Researcher: The target is the endoribonuclease MazF3, with this sequence: MRPVHIAALDTPRPVLVLTRELVRPHLGSVTVAPITSTIRGLSTEVRVNRRNGLSGDSVVSCDNITTVPVAALGEQVGILLDHQESQLAEAIAMAFDLT

The starting minibinder is: NRLLRLIAEMERIGDRIERAESLREVARLSARYQRVADRYRRLARRTGASYATKVRLYRALRRYLRLMERAYGNSDDDAAFDRFVRFMVRMLSQ

Modeller: All structures and outcomes here are computed predictions, with no experiment behind them.

Researcher: What does aspartate in place of the binder's Tyr51 do?

Modeller: It scores about level with the starting design, which stays the reference. Tyr51, in helix 3, only grazes the target's Leu22, and aspartate finds no lasting partner. The binder's Leu61 also leaves target Met1, at no evident cost.

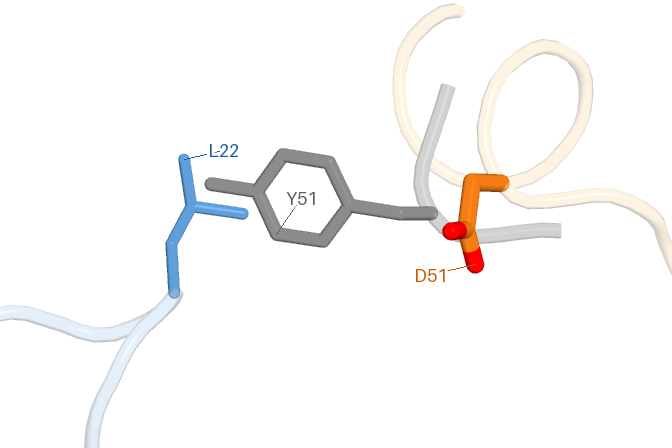
Aspartate (orange) in place of Tyr51 (gray), with the target's Leu22 in blue. These views use one predicted model apiece and draw its polar contacts as dashes; some don't hold up in repeat predictions, and the text doesn't count them.

Researcher: And glutamate in place of Arg62, on the same helix?

Modeller: Predicted binding hardly changes. Arginine lies against the target's Met1 and forms a salt bridge with its Asp82. Glutamate gives up the bridge, but still rests on Met1 and hydrogen-bonds to its backbone, so even a charge reversal is tolerated.

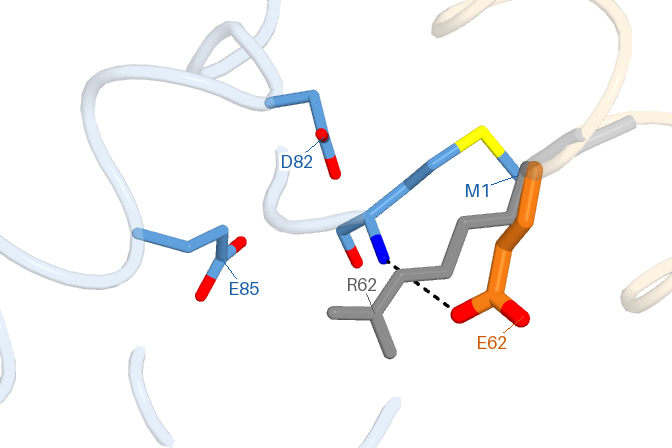
Glutamate in place of Arg62, with target Met1, Asp82 and Glu85.

Researcher: How about arginine in place of Lys54?

Modeller: The score is much the same. Both positively charged side chains merely brush the target's Leu22 from helix 3, leaving the interface essentially as it was.

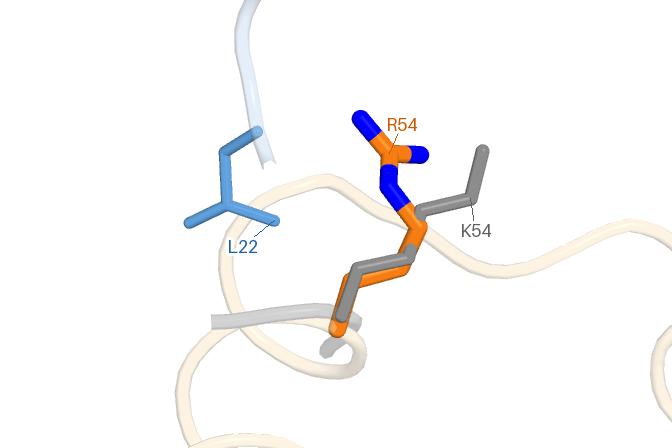
Arginine in place of Lys54, beside target Leu22.

Researcher: What happens with serine in place of Arg62?

Modeller: It is on a par with the reference by the score. Little serine makes no bridge to target Asp82 and scarcely reaches Met1, which suggests that neither of arginine's contacts contributes much.

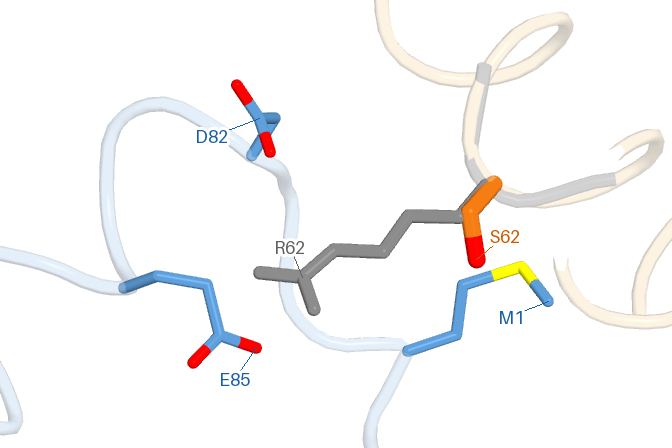
Serine in place of Arg62, with target Met1, Asp82 and Glu85.

Researcher: Over in helix 4, what comes of glutamate in place of Phe81?

Modeller: That design is predicted to bind far more weakly. The binder's phenyl ring sits against the target's Arg51 and Leu81. Glutamate stays on Arg51 and adds a salt bridge to it, but loses Leu81. Among other shifts, target Met1 loses its hydrogen bond from binder Tyr58 and its contact with binder Leu65. A charge pair appears to be a poor substitute for the ring's nonpolar packing.

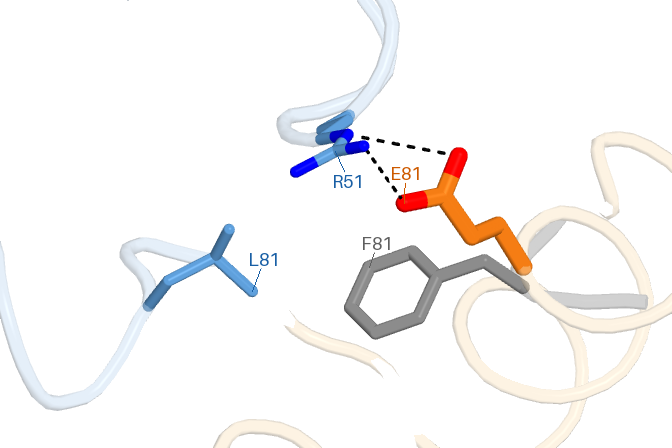
Glutamate in place of the binder's Phe81, with target Arg51 and Leu81.

Researcher: What about asparagine in place of Ser75, in the loop before that helix?

Modeller: It scores neither clearly above nor below the reference. Ser75 hydrogen-bonds to the target's Arg51 through its backbone. Asparagine only skims Arg51, but the backbone of binder Gly73 picks up such a bond, which may compensate.

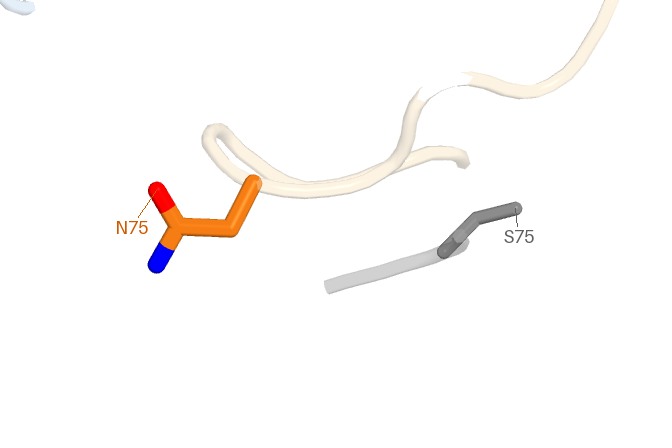
Asparagine in place of Ser75, with the old binder overlaid on the new pose and no target residue near enough to draw.

Researcher: And lysine in place of Arg62?

Modeller: It is predicted to bind about equally well. Lysine keeps the positive charge and the contact with target Met1, without bridging to Asp82. Once again that salt bridge looks dispensable.

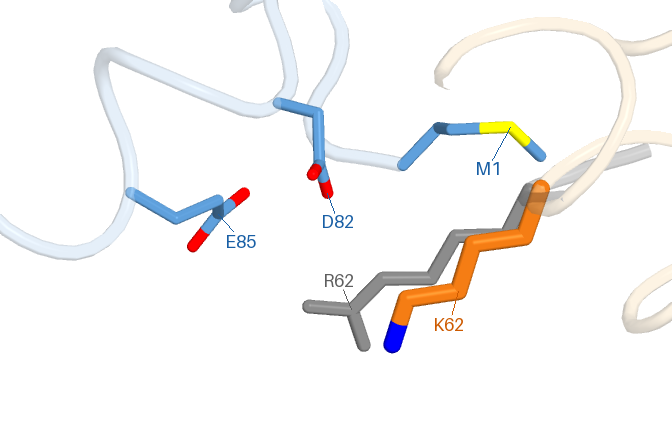
Lysine in place of Arg62, with target Met1, Asp82 and Glu85.

Researcher: How does leucine in place of Phe81 fare?

Modeller: It is inferior by the score. The new side chain meets the target's Arg51 but misses the target's Leu81, and binder Tyr72 loses its backbone hydrogen bond to Arg51. The penalty is smaller than with glutamate, so being nonpolar probably helps, though leucine lacks the ring's reach and flat face.

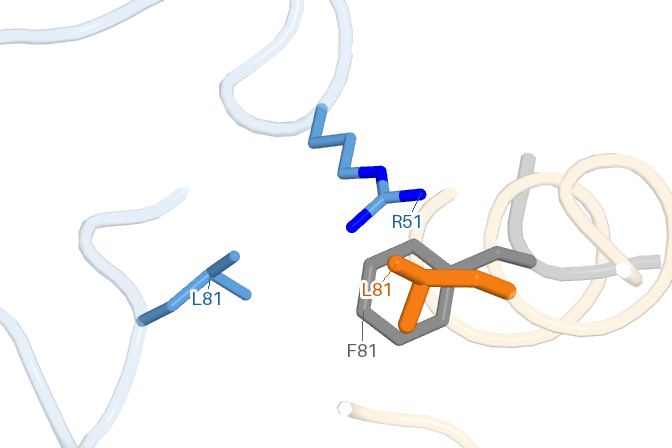
Leucine in place of the binder's Phe81, with target Arg51 and Leu81.

Researcher: The next trial puts phenylalanine in place of Lys54. What follows?

Modeller: Predicted binding stays about where it was. The ring settles onto target Leu22, which lysine hardly reaches, and binder Tyr58 joins it there, while binder Arg62 loses its bridge to Asp82. Extra packing on this target loop brings no net benefit.

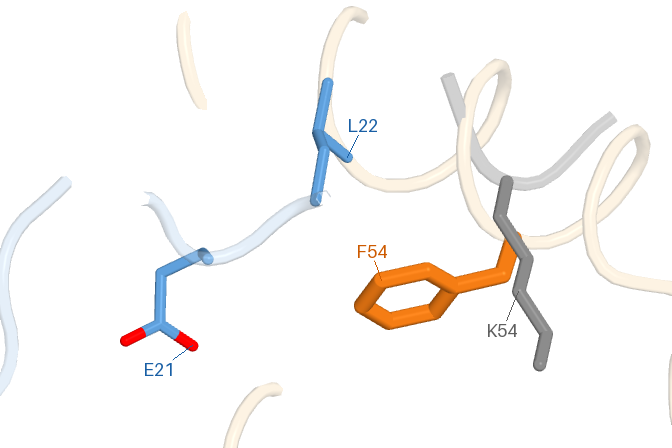
Phenylalanine in place of Lys54, with target Glu21 and Leu22.

Researcher: And isoleucine in place of Lys54?

Modeller: That swap roughly ties with the reference. Isoleucine, like lysine, makes only glancing contact with target Leu22, and binder Tyr58 trades its contacts with target Met1 for Leu22. Position 54 seems indifferent among the charged, aromatic and branched side chains tried.

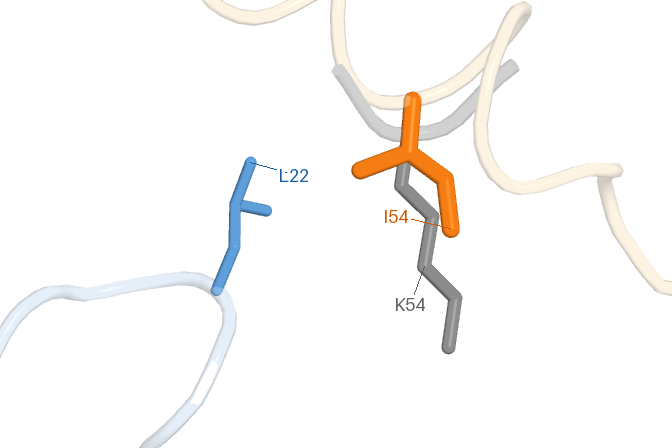
Isoleucine in place of Lys54, beside target Leu22.

Researcher: What does threonine in place of Phe81 give?

Modeller: It scores far below the reference. Threonine touches the target's Arg51 but not its Leu81. Other changes include binder Asp78 losing its salt bridge to Arg51 and binder Tyr58 leaving target Met1. Glutamate, leucine and threonine all forfeit Leu81, and the polar ones suffer most, pointing to a need for a broad hydrophobic surface.

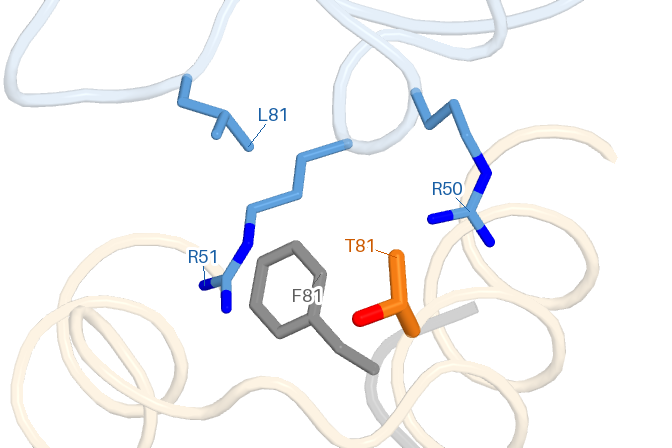
Threonine in place of the binder's Phe81, with target Arg50, Arg51 and Leu81.

Researcher: One turn along helix 4, what about leucine in place of Val85?

Modeller: This design is predicted to bind more tightly, and it becomes the reference. Valine only brushes the target's Arg51 and Gly78, whereas leucine rests against Ile79 on a target strand. Its extra length plausibly closes a hydrophobic gap. A new hydrogen bond from binder Ser93 to target Gln76 may also contribute.

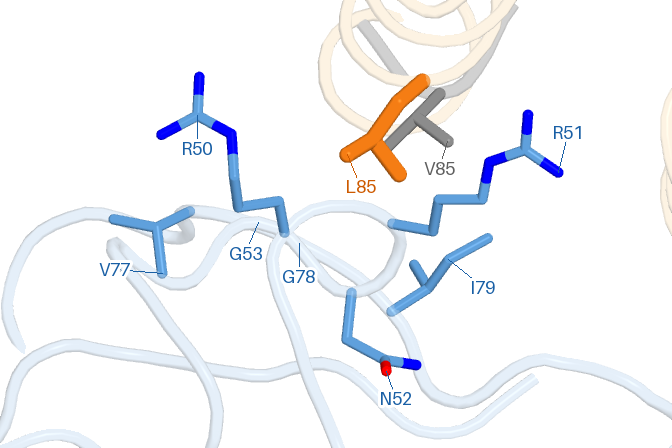
Leucine in place of Val85, with target Arg50 to Gly53 and Val77 to Ile79.

Researcher: With Leu85 carried forward, how does tryptophan in place of Met88 do?

Modeller: It is predicted to bind worse, so Met88 stays. Both side chains contact the target's Met1 and Ile79 from helix 4, but the neighbours change. Binder Leu85 moves from Ile79 to target Gly78, binder Val89 loses Gly78, and binder Leu65 loses Met1. The bulky, rigid ring probably crowds a spot that flexible methionine fits.

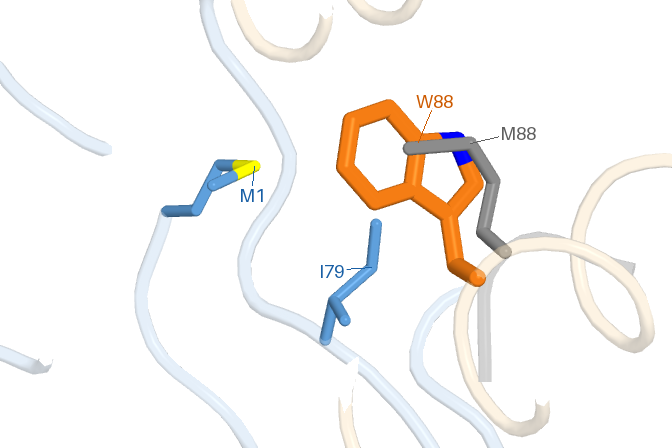
Tryptophan in place of Met88, with target Met1 and Ile79.

Researcher: And tryptophan in place of Phe81?

Modeller: It is superior by the score and joins Leu85 in the reference. Tryptophan preserves the packing against the target's Arg51 and Leu81 and adds a hydrogen bond to the Arg51 backbone, which phenylalanine, lacking a ring NH, cannot offer. That combination likely explains the gain, which comes even though binder Asp78 loses its salt bridge to Arg51.

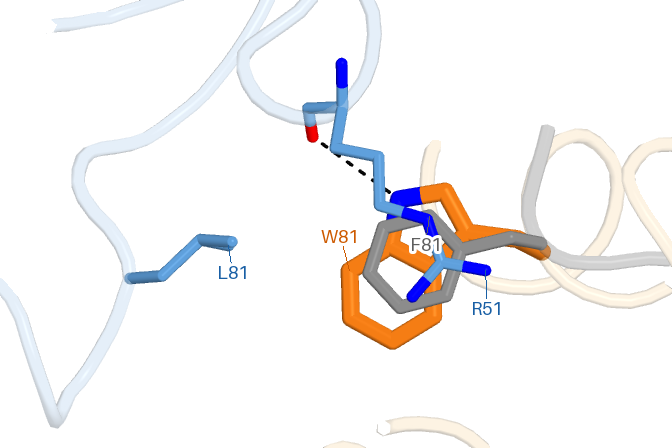
Tryptophan in place of the binder's Phe81, with target Arg51 and Leu81.

Researcher: What is the effect of methionine in place of Leu92?

Modeller: The design is predicted to bind better, and this swap is kept too. Near the end of helix 4, leucine contacts just the target's Met1. The longer, unbranched methionine also reaches the target's Pro3 and Ile79. That wider nonpolar contact seems to outweigh the loss of binder Tyr58's hydrogen bond to the Met1 backbone.

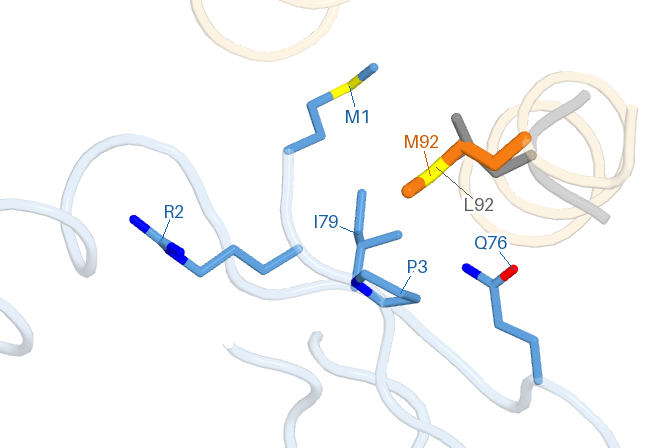
Methionine in place of Leu92, with target Met1, Arg2, Pro3, Gln76 and Ile79.

Researcher: How about aspartate in place of Leu85?

Modeller: It scores below the reference, so leucine remains. Where leucine lies against target Ile79, aspartate only skims the strand from Val77 to Ile79. Binder Asp78 regains its bridge to Arg51, but binder Leu65 and Glu69 stop packing against target Asp82. A short, charged side chain presumably suits this nonpolar patch poorly.

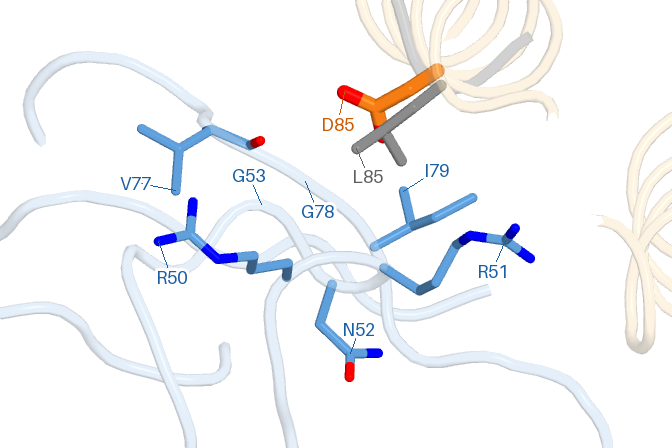
Aspartate in place of Leu85, with target Arg50 to Gly53 and Val77 to Ile79.

Researcher: Which design comes out best overall?

Modeller: The one combining Trp81, Leu85 and Met92. It scores far above the start, and its interface is predicted with confidence. Its sequence is: NRLLRLIAEMERIGDRIERAESLREVARLSARYQRVADRYRRLARRTGASYATKVRLYRALRRYLRLMERAYGNSDDDAAWDRFLRFMVRMMSQ

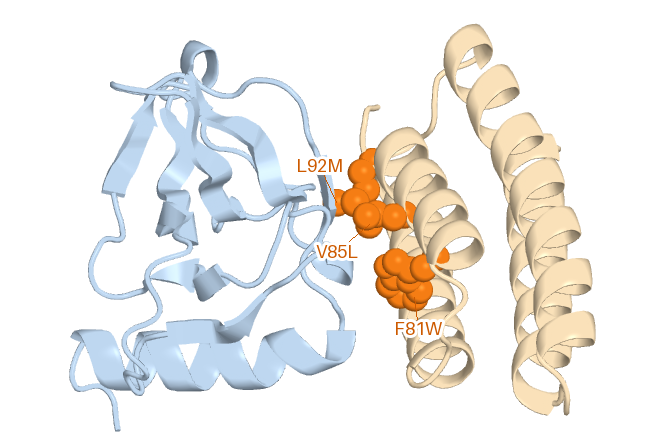
The whole final complex, with the target pale blue, the binder pale orange and the side chains that differ from the start as orange spheres.

Researcher: So what does this target want from a binder?

Modeller: The predictions favor hydrophobic cover over the target's Met1, Ile79 and Leu81, with the gains coming from the binder's helix 4. Position 81 does best with a large aromatic spanning target Arg51 and Leu81, especially tryptophan with its hydrogen bond. Position 85 favors a nonpolar side chain long enough to reach Ile79, such as leucine, and flexible methionine suits both 88 and 92.

On helix 3, the binder's Leu65 shares that hydrophobic patch, and its Glu69 hydrogen-bonds to the backbone of target Asp82 and His83. Neither is varied, so their importance is inferred from contacts alone. Binder positions 51, 54, 62 and 75 tolerate the swaps tried.

The predictions argue against smaller or charged side chains at 81, aspartate at 85 and a bulky ring at 88, and against giving up nonpolar packing for a salt bridge.